User: The target is a SnoaL-like domain-containing protein from Actinomycetes, possibly just one domain of it.

Target sequence: MTIKQLTLHAFQEFANGNLEPLRPLLHENFVEHNPNNPSGRDAFIESIAQAPVAAAELTLHRVIADDTHVVVHYLMTTPGTTQSVVDIWRFENHQIVEHWDVVQQL

Starting nanobody: QVQLQESGGGLVQSGGSLRLSCAASRNISSFGFLGWYRQAPGNQRELVASIVNGGRTAYVDSVKGRFTISRDIAENTVYLQMNSLNPEDTAVYYCKGKGAFSFPGDDYWGKGTQVTVSS

Structure prediction before any mutation:
Amino acid sequence: MTIKQLTLHAFQEFANGNLEPLRPLLHENFVEHNPNNPSGRDAFIESIAQAPVAAAELTLHRVIADDTHVVVHYLMTTPGTTQSVVDIWRFENHQIVEHWDVVQQL
Amino acid sequence: QVQLQESGGGLVQSGGSLRLSCAASRNISSFGFLGWYRQAPGNQRELVASIVNGGRTAYVDSVKGRFTISRDIAENTVYLQMNSLNPEDTAVYYCKGKGAFSFPGDDYWGKGTQVTVSS
Repeated sequence: MTIKQLTLHAFQEFANGNLEPLRPLLHENFVEHNPNNPSGRDAFIESIAQAPVAAAELTLHRVIADDTHVVVHYLMTTPGTTQSVVDIWRFENHQIVEHWDVVQQL
Repeated sequence: QVQLQESGGGLVQSGGSLRLSCAASRNISSFGFLGWYRQAPGNQRELVASIVNGGRTAYVDSVKGRFTISRDIAENTVYLQMNSLNPEDTAVYYCKGKGAFSFPGDDYWGKGTQVTVSS
């Protein structure tokens, strides 16, 4: 599977309430650049499992990838709030090693 | 072809309760997201309550503690129990189903059911 396909599969499983495909996809020492999220695979997974995104309506707009990065643009809708989110995932050896995001409140 | 059909709306006095039902023509577990939206005249349609596969729920602040979303997979139905209703809850309520993390064209809407709360 390409890194684009791996990322889409992980998002689809996450949106179905299954975080386990994400665990082997994240490198143990995964680095998060958003200061509101923890770095490290297990800490990141625990954090997002309790975050609003885990219960949100997720609407995919586009996925763009090169050999090392996957960029996912989607809407995140929760009651009372809609955000346009861009997630940027960097891969090494088919594992995610870094993440950035950009969020626009709508 | 997927169909969602709401029922249970009507006229109720302030402080009253209603239970909305949304019957689906296919297995509701096939939706990654199920939600209730409402639209009052002159306002945008707003998400009020949601439930995802896995069972996590979310509510807009104005209905927390008063509304409960639930589902019955065997009956292919999602519910909205609405307690302690007030006139500000008056709206057309819509059921929505959506595939997990999918493009906008994977949205399925019911026709809506009117809820009117009198003072």

How does this design sit on the target?

Model: Every structure and outcome here is predicted, with no binding measured. Numbering runs sequentially along each chain, without an antibody scheme.

The binder's Phe33, Tyr37, Lys96 and Lys98 gather around Glu57 on a target strand, with Lys96 forming a salt bridge. CDR3 follows that strand to His61, and its Phe101 rests in a largely hydrophobic patch. CDR2 meets target Asn16, Ala49, Ala54 and Ala55, while framework residues cover target Pro79. This is the first incumbent, the design to be edited and compared against.

User: What does Lys98Arg/Ser102Gly/Phe103Glu do?

Model: It ranks far lower. Arg98 gains a salt bridge to target Glu57, but Gly102 loses the backbone hydrogen bond to target Leu60, and Glu103 gives up packing against Leu60 and His61. Glycine may loosen the loop, though no single edit can be blamed.

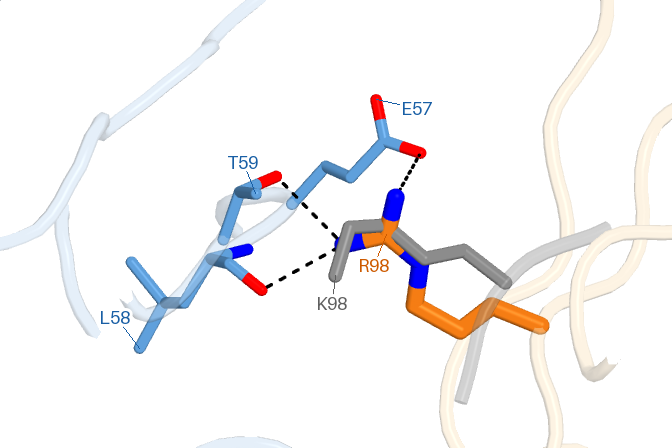
Lys98Arg beside target Glu57, Leu58 and Thr59, with the old side chain gray, the new one orange and target residues blue. Dashes in these pictures mark polar contacts in a single prediction; the text counts only contacts that most of the models share.

User: And Thr57Asp/Lys98Ile?

Model: This design is predicted to bind much more weakly, and it has no reliable placement. Binder Thr57 only grazes the target, whereas Lys98 lies against target Glu57 and Thr59 and hydrogen-bonds to the Leu58 backbone. Isoleucine's side chain offers neither charge nor a donor, a plausible cost.

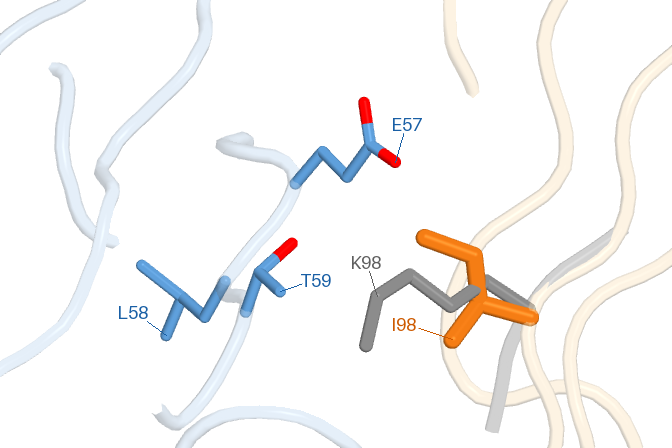
Lys98Ile laid onto the incumbent's pose, near target Glu57, Leu58 and Thr59.

User: How about Tyr59Met/Lys98Asp?

Model: It underperforms badly in silico, again with an uncertain pose. Binder Tyr59 has little contact to lose. Asp98 would put a negative charge near target Glu57, which already has binder Asp107 close by, so repulsion may contribute.

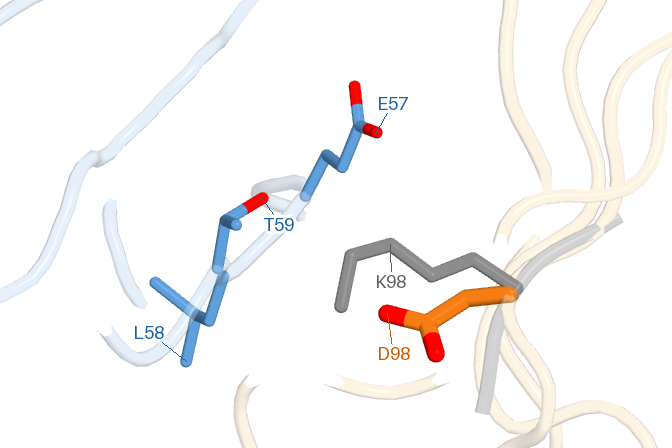
Lys98Asp superimposed on the incumbent's pose, with target Glu57, Leu58 and Thr59.

User: What happens with Phe101Ile/Ser102Val?

Model: The ranking is about level, so the incumbent stays. Phe101's packing on target residues including Phe11, Leu58 and Leu60 gives way to a hydrogen bond from the Ile101 backbone to target Gln12. Val102 keeps the backbone bond to Leu60 and adds contact with Phe11, perhaps compensating.

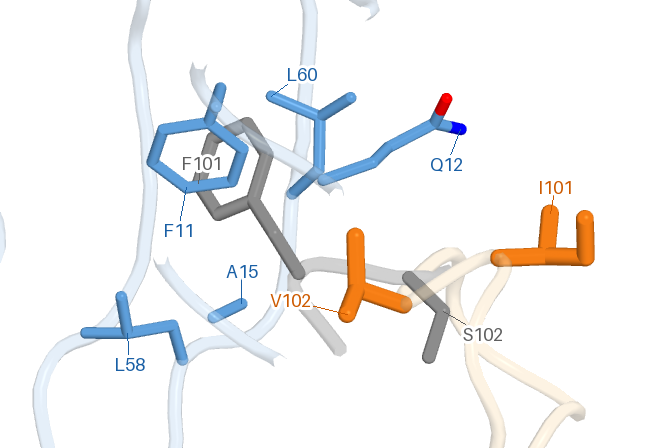
Phe101Ile/Ser102Val near target Phe11, Gln12 and Leu60, with the old binder laid onto the new pose.

User: What of Lys98Glu/Phe101Met/Pro104Trp?

Model: These edits are predicted to diminish binding sharply, leaving no dependable pose. They reverse a charge beside target Glu57, remove a ring from the hydrophobic patch and add bulk where proline meets target Thr59. Any of these could matter.

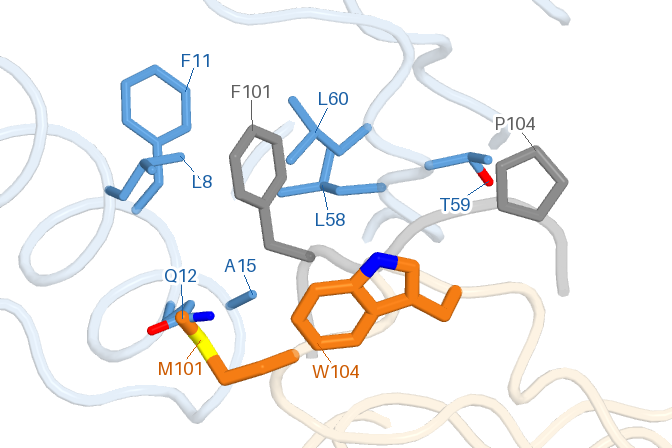
Phe101Met/Pro104Trp laid onto the incumbent's pose, near target Phe11, Leu58, Thr59 and Leu60.

User: How does Arg56Ile/Tyr59Val fare?

Model: It ranks about the same and is not kept. Ile56 trades arginine's hydrogen bond to the target Ala49 backbone for packing that spans Ala54 and Ala55, a reasonable surface for a nonpolar side chain. Val59, like the tyrosine, only brushes target Pro79.

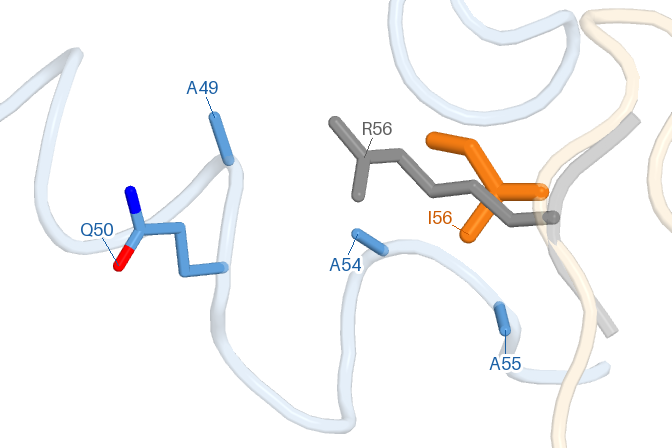
Arg56Ile beside target Ala49, Gln50, Ala54 and Ala55.

User: And Phe101Ile/Ser102Thr?

Model: Predicted binding is essentially unchanged, and the incumbent remains. The ring's packing and the backbone bond to target Leu60 both fade to glancing contacts. Binder Val52 and Arg56 gain packing on target Gly17 and Ala49, but the contacts don't fully explain this tolerance.

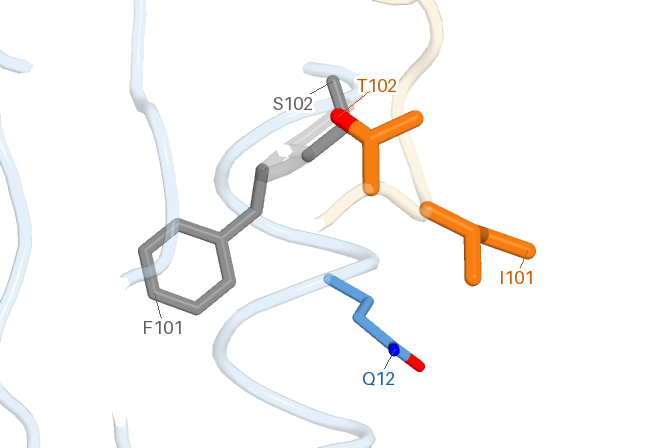
Phe101Ile/Ser102Thr near target Gln12, with the old binder laid onto the new pose.

User: What about Ser50Arg/Phe101Tyr?

Model: That design ranks far worse and cannot be placed with confidence. Ser50 skims target Ala55 and Pro79, where arginine may not fit, and Tyr101 would bring a hydroxyl into mostly nonpolar surroundings. Either could be responsible.

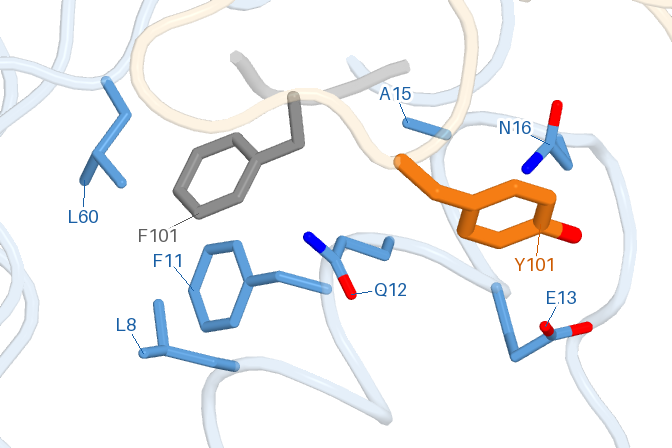
Phe101Tyr laid onto the incumbent's pose, near target Leu8, Phe11, Gln12 and Leu60.

User: How does Ser50Arg/Tyr59Thr/Ser102Thr compare?

Model: It is predicted to bind far more weakly, with no trustworthy pose. Thr102 and a different replacement of binder Tyr59 have each appeared in neutral designs. Suspicion therefore falls on the long, charged Arg50 near target Ala55 and Pro79, although it is not tested alone.

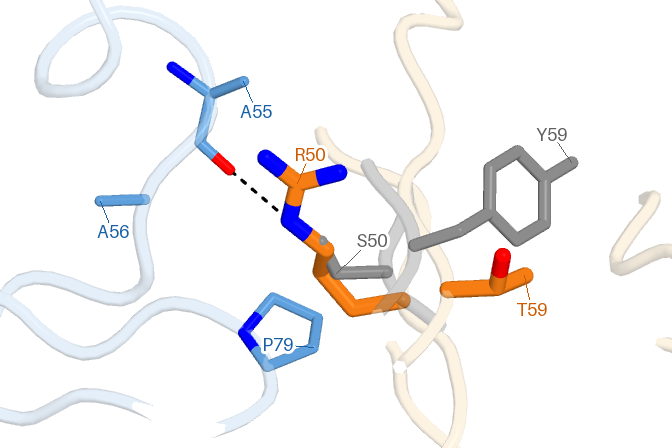
Ser50Arg/Tyr59Thr with target Ala55, Ala56 and Pro79.

User: What does Asn53Thr/Lys98Leu give?

Model: A much lower rank, and an unresolved placement. Threonine may disturb Asn53's hydrogen bond to target Asn16, while leucine removes the positive charge near target Glu57. Hydrocarbon alone seems a poor substitute for Lys98.

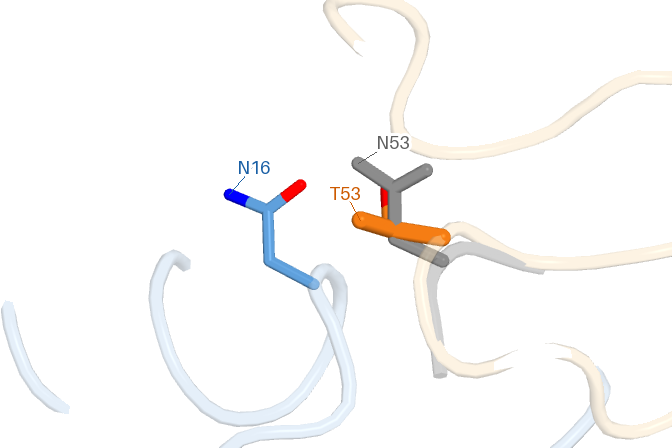
Asn53Thr superimposed on the incumbent's pose, beside target Asn16.

User: And Gly32Ala/Phe103Glu?

Model: This design outperforms the start in silico and becomes the incumbent. Ala32, like glycine, only grazes target Ala15 and Asn16. Glu103 skims target Thr59 and Leu60, where the ring lay against Leu60 and His61, and binder Ala100 gains contact with target Gln12. These contacts hardly explain the gain; alanine may steady CDR1, or glutamate may suit an exposed position.

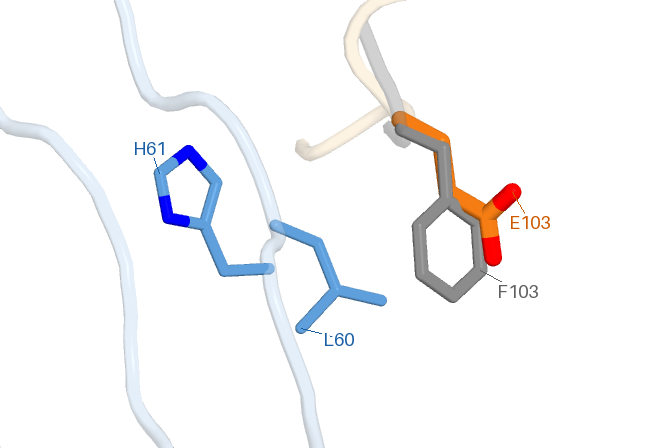
Phe103Glu beside target Leu60 and His61.

User: What does Arg56His/Pro104Asn do on that background?

Model: It ranks lower. His56 still touches target Ala55 but loses the bond to Ala49 and the packing on Gln50. Asn104 lets go of target Thr59, and binder Ser102 loses its backbone bond to Leu60. Proline's rigidity may help hold CDR3 along the strand.

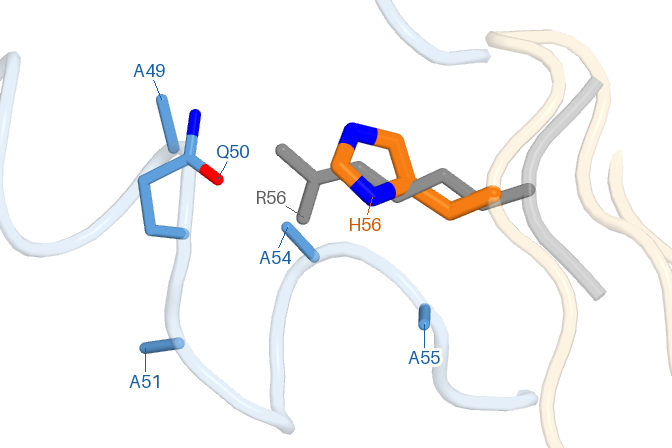
Arg56His near target Ala49, Gln50 and Ala55.

User: How about Ala32Thr/Phe33Tyr?

Model: The pair is predicted to diminish binding greatly. Yet Thr32 gains packing on target Asn16, and Tyr33 keeps the ring's contacts with target Ala56 and Glu57. Binder Ala100 slips off target Gln12, but the contacts don't account for so large a drop.

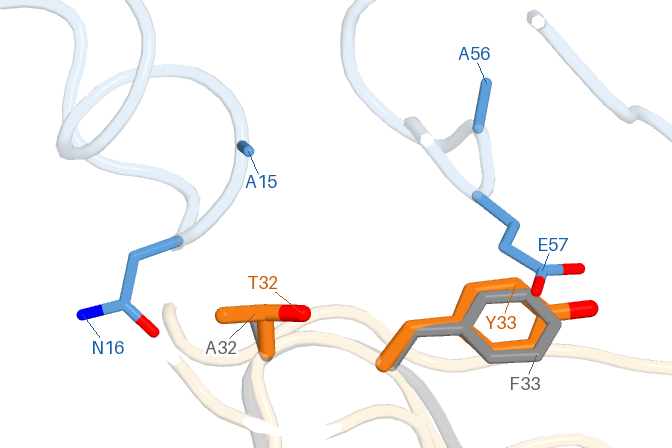
Ala32Thr/Phe33Tyr with target Ala15, Asn16, Ala56 and Glu57.

User: What happens with Phe33Trp/Ser102Ala?

Model: It is predicted to bind much more tightly, and both edits carry forward. Trp33 rests on target Glu57 without the old Ala56 contact, and Ala102 preserves the backbone bond to target Leu60. Binder Asn53 loses its hydrogen bond to target Asn16, but new ones run from Lys98 to target Thr59 and from the Ala100 and Phe101 backbones to target Asn16 and Gln12. CDR3 may be better seated, though neither edit can claim that alone.

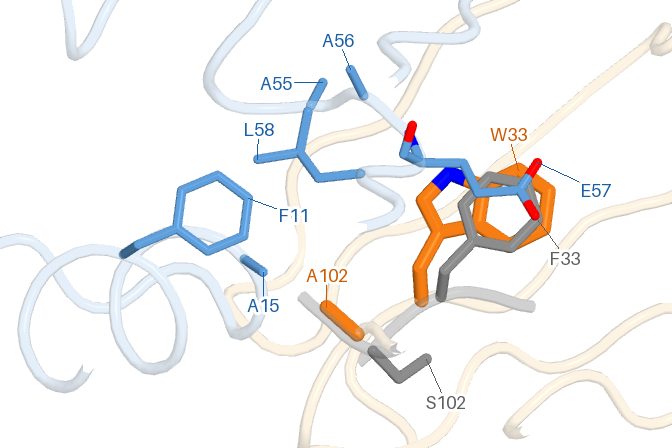
Phe33Trp/Ser102Ala near target Phe11, Ala56, Glu57 and Leu58.

User: And Arg56Gly/Phe101Tyr?

Model: It underperforms the new incumbent by a wide margin in silico, without a credible pose. Glycine removes a side chain that now hydrogen-bonds to the target backbone at Ala49 and Gln50. Tyrosine alters the ring that now lies on target Gln12, and again accompanies a steep fall, so both edits are suspect.

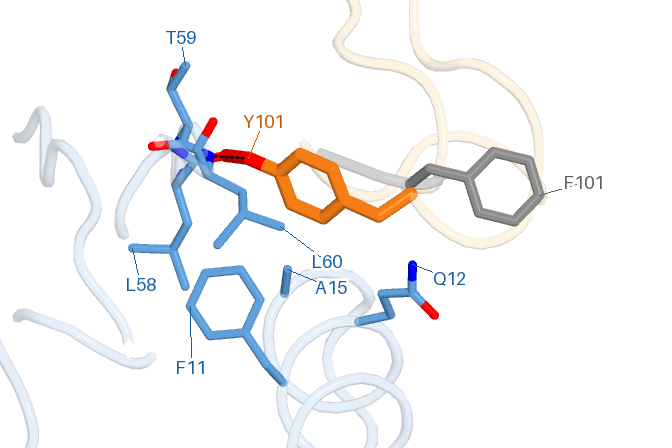
Phe101Tyr near target Phe11, Gln12, Leu58 and Leu60.

User: What about Ser50Val/Lys96Gln?

Model: The design ranks far worse and adopts a different pose. Val50 leans on target Pro79, which serine only brushed, but Gln96 makes no lasting contact. Losing the salt bridge to target Glu57 may release an anchor, while extra bulk at binder position 50 could also shift the fit.

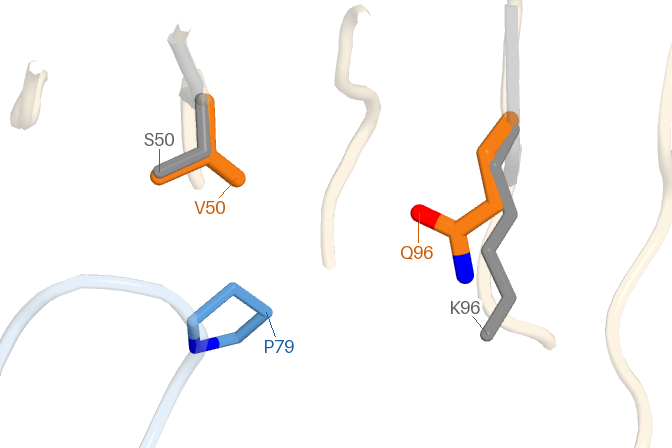
Ser50Val/Lys96Gln with target Pro79, the old binder laid onto the new pose.

User: How does Phe31Leu/Leu34Val/Gly54Asn fare?

Model: It ranks higher and takes over as incumbent. Where glycine scarcely reached the target, Asn54 sits against target Gly17 and hydrogen-bonds to its backbone. Binder position 31 still only grazes Asn16, position 34 still lacks steady contact, and Tyr37 loses its bond to target Glu57. Asn54 is the most visible explanation, but the other edits could act indirectly.

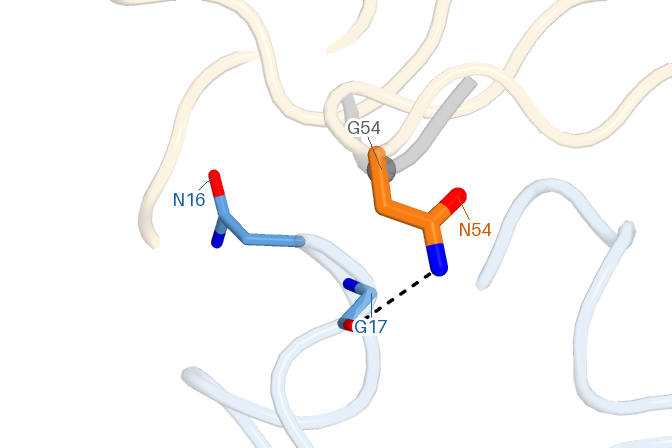
Gly54Asn beside target Asn16 and Gly17.

User: Which design is best overall?

Model: This last incumbent, which ranks far better than the start and has a confidently predicted interface. It carries Phe31Leu/Gly32Ala/Phe33Trp/Leu34Val/Gly54Asn/Ser102Ala/Phe103Glu.

Final sequence: QVQLQESGGGLVQSGGSLRLSCAASRNISSLAWVGWYRQAPGNQRELVASIVNNGRTAYVDSVKGRFTISRDIAENTVYLQMNSLNPEDTAVYYCKGKGAFAEPGDDYWGKGTQVTVSS

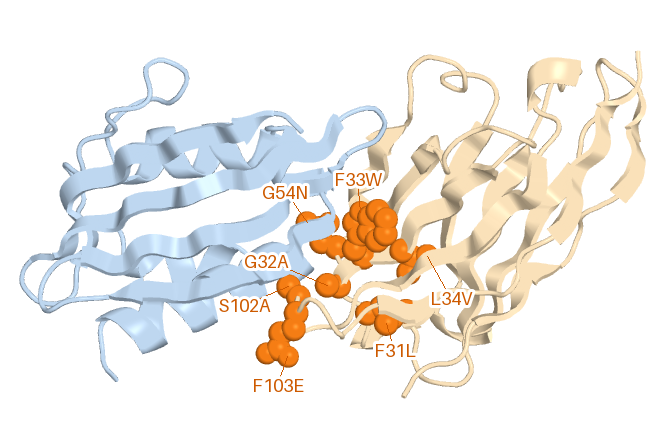
The final complex, with the target pale blue, the binder pale orange and side chains that differ from the start as orange spheres.

User: So what does this target want from a binder?

Model: The predictions favor positive charge and an aromatic face around target Glu57, supplied by Lys96, Lys98 and Trp33. In CDR3 they favor backbone hydrogen bonds from positions 100 to 102 to target Asn16, Gln12 and Leu60, with a small Ala102 and with Pro104 against the strand. Position 101 accepts phenylalanine or, in the pairings tried, isoleucine, and position 103 needs no ring.

Elsewhere, the favored binder has a small Ala32 by target Asn16, a polar Asn54 at target Gly17, and Arg56 bonding to the target backbone from Ala49 to Ala51, though isoleucine appears tolerable there. Its nonpolar Leu47, Ala58 and Val60 cover target Pro79.

The predictions disfavor replacing Lys96 or Lys98, enlarging Ser50, placing tyrosine at 101, putting glycine or histidine at 56, and pairing Thr32 with Tyr33. Because every design combines edits, these are inferences, the best supported being to keep Lys98.